# Fitting a minibinder to a DUF4439 protein

How can one binder cover a greasy surface while also accommodating the charges around it? That is the problem posed by this largely helical site on a DUF4439 domain-containing protein from Dietzia, where alanines, leucines and a valine lie among arginines and glutamates.

Target sequence (possibly one domain of the protein): MTNFDGIRSEHAAAYGYGLILPLADSSINAACRRMLEQHRSLADRAQLLWPEAPPAEAGYSTSEALETSWDALIFAVRLESDACEGWASQLAAEDQTEEQRAFAAEALEKATVQMARWRNIIPGAPFSPLPGL

Starting minibinder, 93 residues: SELEEKLEELDKKFDKKLKKKISKGVRKLLEIIEELDAKKKELSSGSSSSSSSEVEEIKELEKEEIKEFSQFLREVAEESNEYSKEFKKLLAQ

In silico complex, binder last:
Amino acid sequence: MTNFDGIRSEHAAAYGYGLILPLADSSINAACRRMLEQHRSLADRAQLLWPEAPPAEAGYSTSEALETSWDALIFAVRLESDACEGWASQLAAEDQTEEQRAFAAEALEKATVQMARWRNIIPGAPFSPLPGL
Amino acid sequence: SELEEKLEELDKKFDKKLKKKISKGVRKLLEIIEELDAKKKELSSGSSSSSSSEVEEIKELEKEEIKEFSQFLREVAEESNEYSKEFKKLLAQ
């Protein structure tokens, strides 16, 4: 069975940024809108490369309390971290075309960049490596 | 102000270094994965008795992939830690 962890993470991230936007203050709102658009674009583009991939689910559950712009920022880090893990998994999948691997690499790169950008604006939080997945 | 200009320069420097390291790290991962894919295809296409050596090579590459991904994330964390140090220095001036 083909690995769709990256594509699933893009759908989840697009939904998650939809929850973030009402909470994001003026300092991060524009970046959150750009990230919503980016994740939707990546999901749409990935669907073309993996036509058998499942569509977005109607909704996604989250355990995070989402009440403040601070909560939204921490959640955004989680969404990008999940995308990193999902695309790293899908990047390693067997029987992928050169185009599919290049796309997964692009998506991993984008998620990692944004994860780091979000972490840098969270004051006082130590940045530690994730487990190697 | 002078502080704002220095912070903008720090952000640009960090962003440039971050993107360069991430692109390099992802390229290294992709190289390992492509080698794994090629070796796994060779193994599955044959019934040869030489497969035990190839299985060991695959196992070593799988370990290297995990190690490289961990190193990748560690390097990203180190850049963020460096940014935090420089940010604090500028605020202390």

All structures and binding outcomes here come from computation, not measurement. Every mutation is in the binder, which meets the target through two helices. Each trial is made from and compared with the baseline, the best design so far.

## Trial 1

Q: Is the Ile33Val, Phe72Arg variant predicted to bind less well than the baseline?

A: Yes, much less well, and no reliable pose emerges. In the baseline, Ile33 in helix 1 rests on target Leu91, Ala92 and Arg101, while Phe72 in helix 2 covers target Thr112. Replacing that ring with a charge may be costly, but this trial cannot separate the mutations.

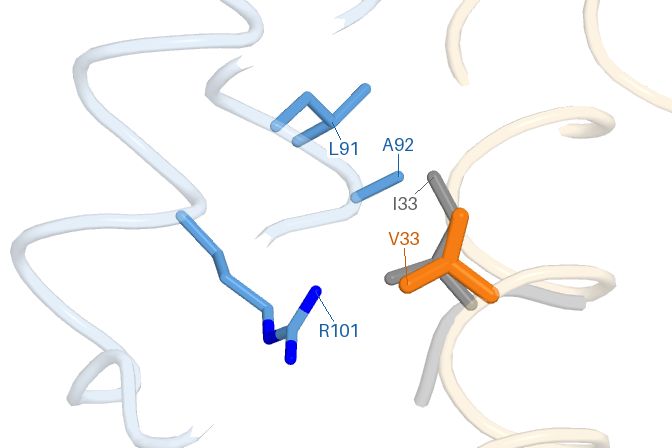
Ile33Val beside target Leu91, Ala92 and Arg101, with the old side chain gray, the new one orange and target residues blue. Only one of the repeated predictions is pictured each time, with dashes for its possible hydrogen bonds; the text counts only contacts that most of the models share.

## Trial 2

Q: How does predicted affinity change with Asp15Glu and Ala77Asp?

A: It rises. Glu15 in helix 1 keeps the salt bridge to target Arg117. Position 77 in helix 2 trades contact with target Phe127 and Pro129 for a salt bridge to target Arg119. The pose shifts, bringing binder Phe87 against target Ala125. Pairing both arginines with acids plausibly helps, and this variant becomes the baseline.

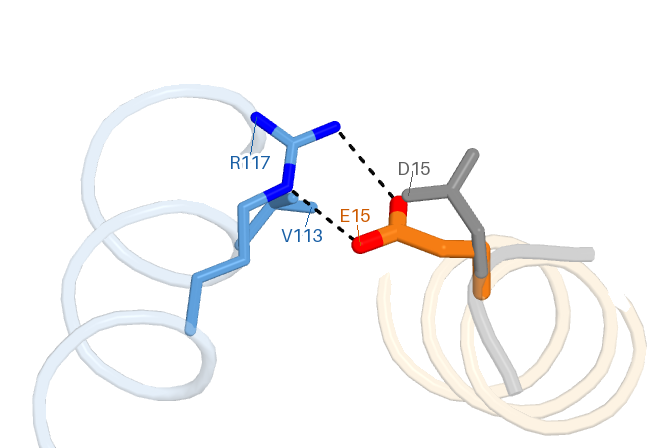
Asp15Glu with target Val113 and Arg117.

## Trial 3

Q: What is the expected impact of Glu4Phe and Lys19Ala on binding?

A: Negative, most likely. Position 4 has no lasting target contact in either form. Lys19 in helix 1 lies against target Val113, which alanine no longer reaches. That packing may be worth more than relieving the repulsion between lysine and target Arg117.

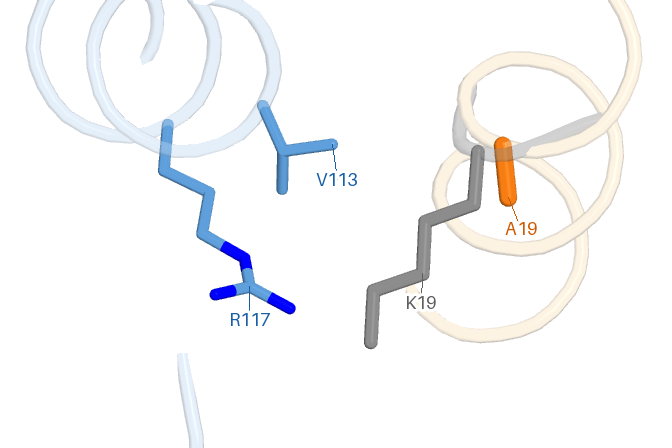
Lys19Ala with target Val113 and Arg117.

## Trial 4

Q: Would Lys40Asn and Ser80Leu help or hurt the modelled interaction?

A: Neither, really, so the baseline stays. Asn40 in helix 1 gives up a salt bridge to target Glu94 and only grazes it. Leu80 in helix 2 exchanges a hydrogen bond to target Asn120 for packing against target Ala116, Arg119 and Asn120. The pose shifts and binder Val76 and Phe87 lose contacts, so gains and losses may cancel.

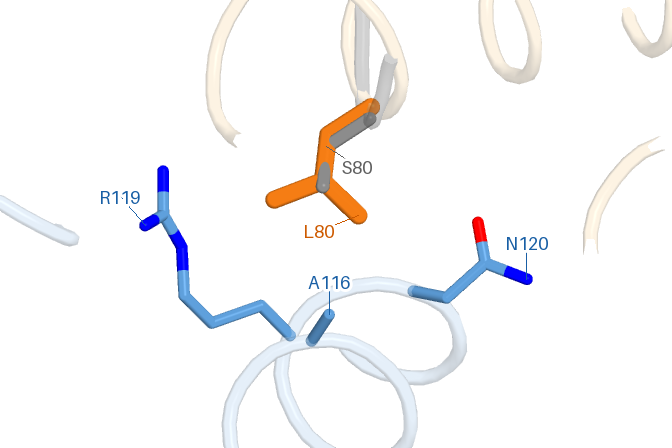
Ser80Leu with target Ala116, Arg119 and Asn120.

## Trial 5

Q: For predicted binding, is the Ile22Met, Ile33Ala variant an upgrade or a downgrade?

A: A large downgrade. Ile22 in helix 1 spans target Glu109, Thr112 and Val113, whereas methionine touches only Thr112. Ala33 keeps target Leu91 and Ala92 but loses Arg101. The shifted pose adds contacts at binder Phe14 and Asp37, apparently too little to offset thinner packing elsewhere.

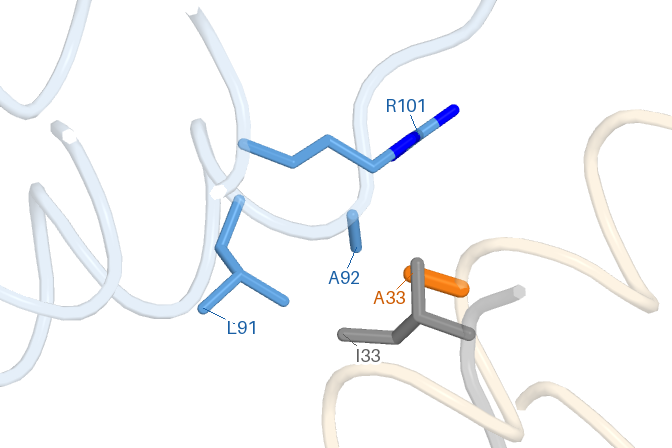
Ile33Ala with target Leu91, Ala92 and Arg101.

## Trial 6

Q: Are Glu4Ala and Ile22Tyr expected to tighten or loosen the grip on the target?

A: Loosen it greatly, leaving the binder's placement uncertain. Since Glu4 has no stable target contact, suspicion falls on Tyr22. Its bulky ring may not fit where isoleucine nestles against target Glu109, Thr112 and Val113.

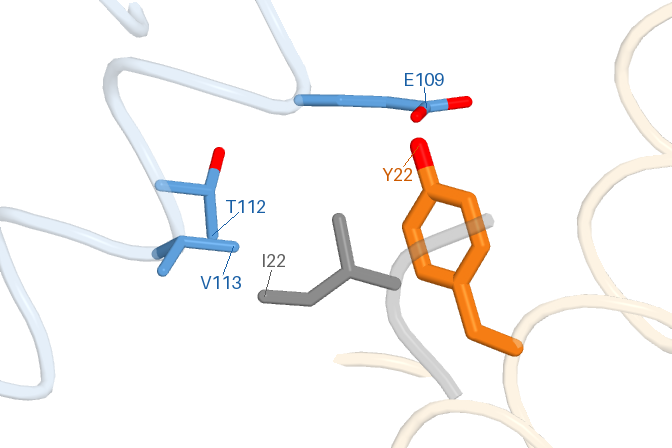
Ile22Tyr, with the variant overlaid on the earlier pose, near target Glu109, Thr112 and Val113.

## Trial 7

Q: Is the Glu4Lys, Leu18Lys variant predicted to bind less well than the baseline?

A: Yes, far less well, with no dependable pose. Leu18 in helix 1 covers target Val113 and Ala116. Neither side chain can compensate a buried charge, which makes Lys18 the likelier cause.

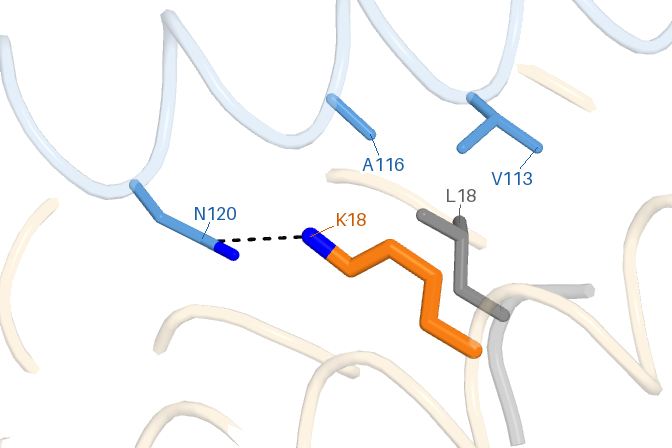
Leu18Lys with target Val113, Ala116 and Asn120.

## Trial 8

Q: What happens to predicted affinity with Phe14Leu and Glu15Lys?

A: It falls steeply, and the complex cannot be modelled with confidence. The mutations remove the helix 1 ring that rests on target Asn120 and put a positive charge where an acid pairs with target Arg117. Either could contribute.

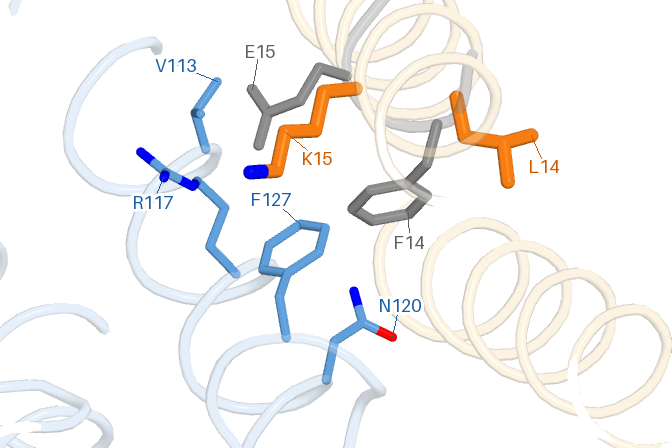
Glu15Lys and Phe14Leu with target Val113, Arg117, Asn120 and Phe127.

## Trial 9

Q: How would you describe the computed impact of Leu3Met and Leu91Val on binding?

A: Negligible, most likely, and the baseline stands. Binder positions 3 and 91, in helices 1 and 2, make no persistent target contact before or after. The pose moves and binder Phe87 leaves target Ala125, suggesting that this contact matters little.

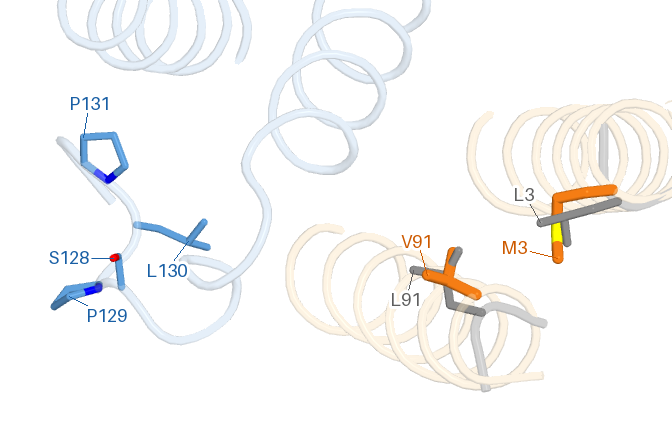
Binder Leu3Met and Leu91Val with target Ser128, Pro129, Leu130 and Pro131.

## Trial 10

Q: Are Glu15Pro and Lys19Gly predicted to help or hurt the interaction?

A: Hurt, severely, and no credible pose remains. The side chains that engage target Arg117 and Val113 are both gone. Proline also interrupts helical hydrogen bonding and glycine makes the backbone more flexible, so helix 1 itself may suffer.

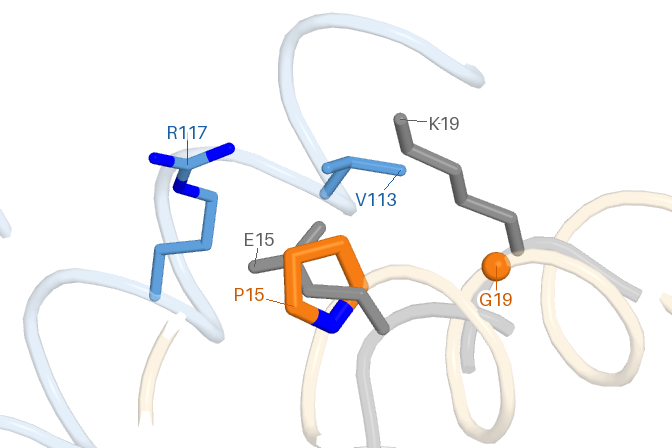
Lys19Gly and Glu15Pro with target Val113 and Arg117.

## Trial 11

Q: Is the Glu15Asp, Lys19Met variant an upgrade or a downgrade in modelled binding?

A: A major downgrade. Yet Asp15 still pairs with target Arg117, and Met19 still touches target Val113 while removing a like-charge encounter. Elsewhere, only the packing of binder Lys40 on target Glu94 disappears. The contacts do not explain so large a drop.

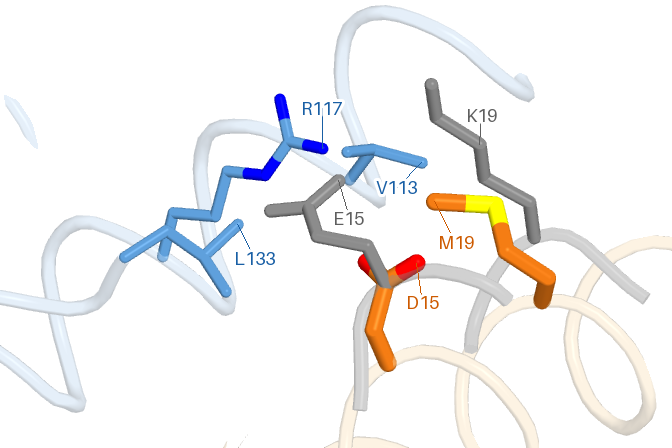
Lys19Met and Glu15Asp with target Val113, Arg117 and Leu133.

## Trial 12

Q: Would Phe14Val and Glu15Gln tighten or loosen the predicted grip?

A: Loosen it considerably. Val14 scarcely reaches target Asn120, and Gln15 replaces the salt bridge to target Arg117 with a neutral hydrogen bond. In the shifted pose, binder Tyr83 also leaves Asn120 and Phe87 leaves target Ala125. Reduced bulk and lost charge pairing may both play a part.

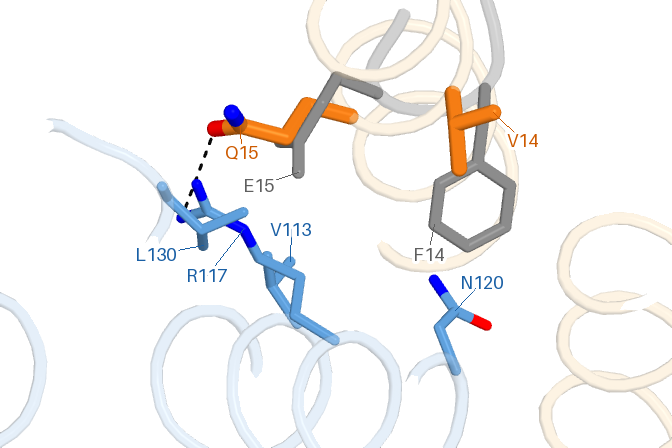
Glu15Gln and Phe14Val with target Val113, Arg117, Asn120 and Leu130.

## Trial 13

Q: Is the Glu4Asp, Ile33Val variant expected to bind less well than the baseline?

A: No, about as well, and the baseline is retained. Position 4 still makes no regular target contact. Val33 loses target Leu91 but keeps Ala92 and Arg101. This tolerance points to Phe72Arg as the main problem in trial 1, although the baseline has since changed.

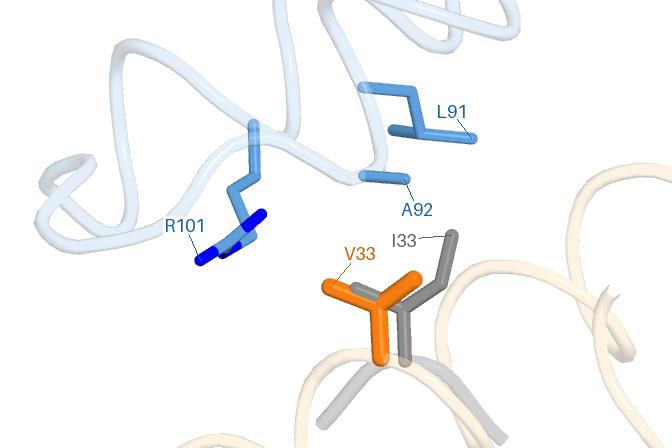
Ile33Val with target Leu91, Ala92 and Arg101.

## Trial 14

Q: Describe the change in predicted affinity from Ile22Thr and Phe69Ile.

A: It falls sharply. Thr22 touches the same three target residues as isoleucine, but is smaller and more polar. In helix 2, Phe69 lies on target Glu85 and Ala88, whereas Ile69 keeps only Ala88. As the pose shifts, binder Phe72 gains target Leu108 and Lys19 loses target Val113. Poorer nonpolar coverage is a plausible cause.

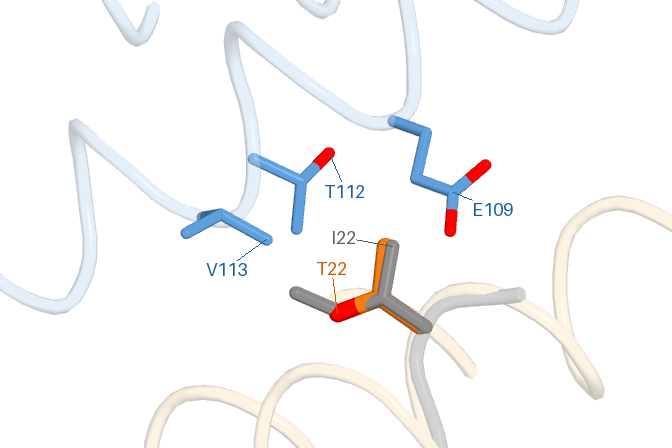
Ile22Thr with target Glu109, Thr112 and Val113.

## Trial 15

Q: What impact are Arg74Lys and Ser80Asn predicted to have on binding?

A: Positive, most likely. Position 74 in helix 2 goes from no lasting contact to brushing target Leu130. Asn80 retains the hydrogen bond to target Asn120, packs against target Ala116 and adds a hydrogen bond to its backbone. The longer amide probably helps, though it is not tested alone. The pose shifts and binder Phe87 loses its contact. This variant is the new baseline.

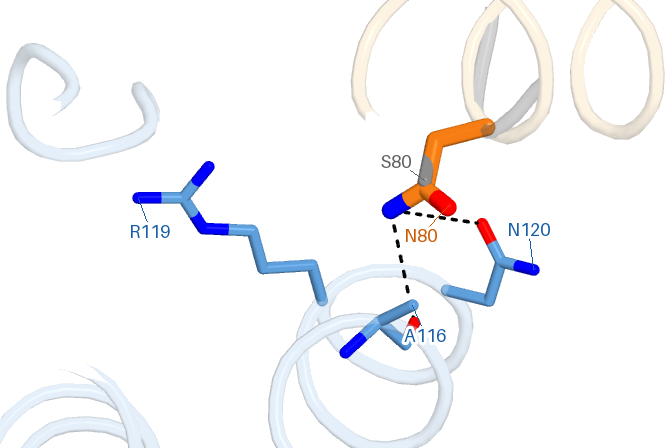
Ser80Asn with target Ala116, Arg119 and Asn120.

## Trial 16

Q: Would Val26Met and Leu30Asp help or hurt computed binding?

A: Hurt, heavily, with no trustworthy pose. In helix 1, Val26 fits against target Ala105, Leu108 and Glu109, and Leu30 against target Leu91 and Ala105. Methionine may crowd the first spot, while aspartate brings a charge to the greasy second one.

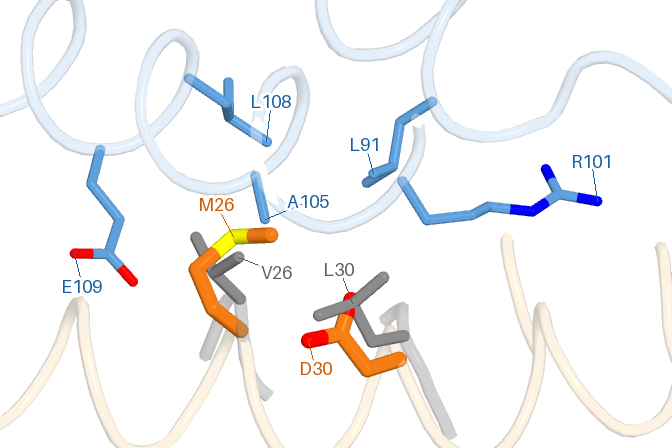
Val26Met and Leu30Asp, with the variant overlaid on the earlier pose, near target Leu91, Arg101, Ala105, Leu108 and Glu109.

## Trial 17

Q: For predicted binding, is the Asp11Asn, Glu65Tyr variant an upgrade or a downgrade?

A: An upgrade. Position 11 in helix 1 has no stable target contact either way. Glu65 in helix 2 only skims target Ala92, whereas tyrosine covers target Ala88 and Ala92 and hydrogen-bonds to the Ala88 backbone. Small alanines leave room for a ring, making Tyr65 the likelier contributor. The shifted pose adds packing at binder Phe14, Glu15 and Phe69, though Leu30 leaves target Ala105. Both mutations enter the baseline.

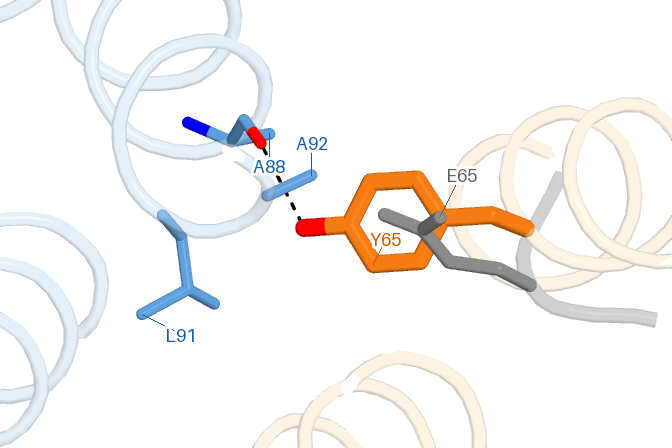
Glu65Tyr with target Ala88, Leu91 and Ala92.

## Trial 18

Q: Should Glu15Arg and Asp77Glu tighten or loosen the modelled grip?

A: Loosen it. Arg15 still lies against target Arg117, but like charges replace the salt bridge. Glu77 keeps the bridge to target Arg119 while losing the packing against it. Binder Phe14 also loses target Ala116, and Leu18 loses target Val113. The charge reversal is a likely contributor.

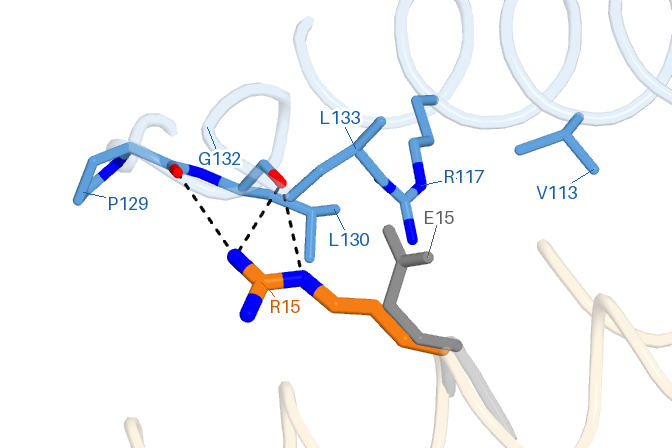
Glu15Arg with target Val113, Arg117, Pro129 and Leu130.

## Trial 19

Q: Is the Ile22Gln, Ile33Gln variant predicted to bind less well than the baseline?

A: Yes, very much so, and its position on the target is unresolved. Polar amides replace the isoleucines over target Thr112 and Val113 and over target Leu91 and Ala92. They probably suit these packing sites poorly.

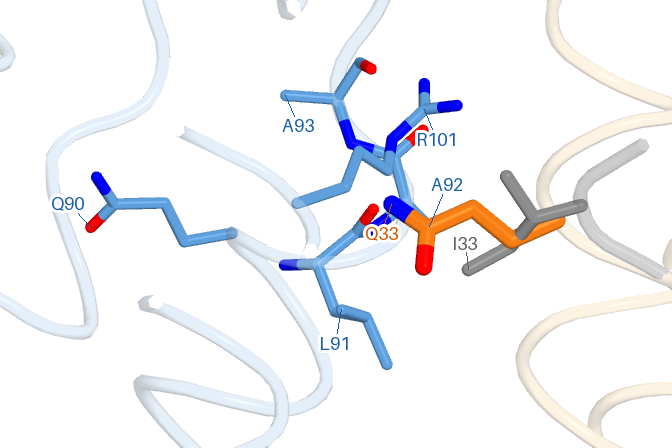
Ile33Gln, with the variant overlaid on the earlier pose, near target Leu91, Ala92 and Arg101.

## What this target wants from a binder

The best design comes from trial 17 and carries Asp11Asn, Asp15Glu, Glu65Tyr, Arg74Lys, Ala77Asp and Ser80Asn. Its interface is confidently modelled, and its predicted binding is far better than that of the starting design.

Final sequence: SELEEKLEELNKKFEKKLKKKISKGVRKLLEIIEELDAKKKELSSGSSSSSSSEVEEIKELEKEYIKEFSQFLKEVDEENNEYSKEFKKLLAQ

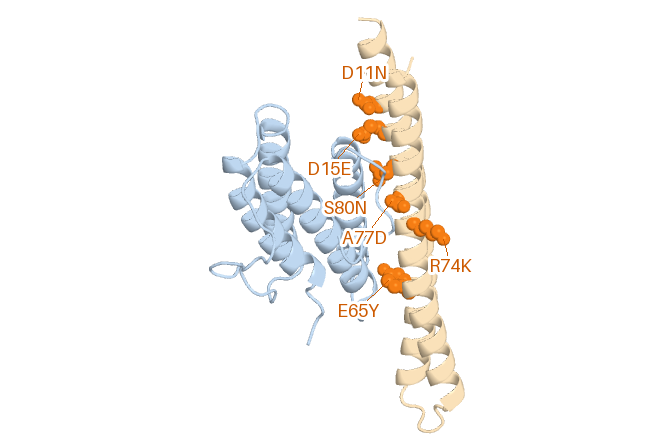
The final complex, with the target pale blue, the binder pale orange and side chains that differ from the start as orange spheres.

Because mutations come in pairs, individual preferences remain inferences. Along helix 1, the predictions favor nonpolar side chains of well-matched size: Leu18, Ile22, Val26, Leu30 and Ile33, covering the target from Ala116 and Val113 across to Leu91. Valine appears acceptable at 33, whereas every variant that replaces Ile22 fares much worse. Aromatic binder residues extend the coverage, with Phe14 on target Ala116 and Asn120, Tyr65 on Ala88 and Ala92, Phe69 on Cys84, Glu85 and Ala88, and Phe72 on Thr112.

Around this core, the predictions favor acids facing the target's arginines: binder Glu15 with Arg117 and Asp77 with Arg119. Binder Asp37 also pairs with target Arg101, though it is never varied. Binder position 80 suits asparagine, which in the final model hydrogen-bonds to target Arg119, Asn120 and the Ala116 backbone. Binder Lys19 is worth keeping against target Val113, despite the nearby Arg117.

The predictions argue against charged or polar groups in the nonpolar core, smaller replacements for the aromatic rings, a positive charge at binder position 15, and proline or glycine in the contacting stretch of helix 1.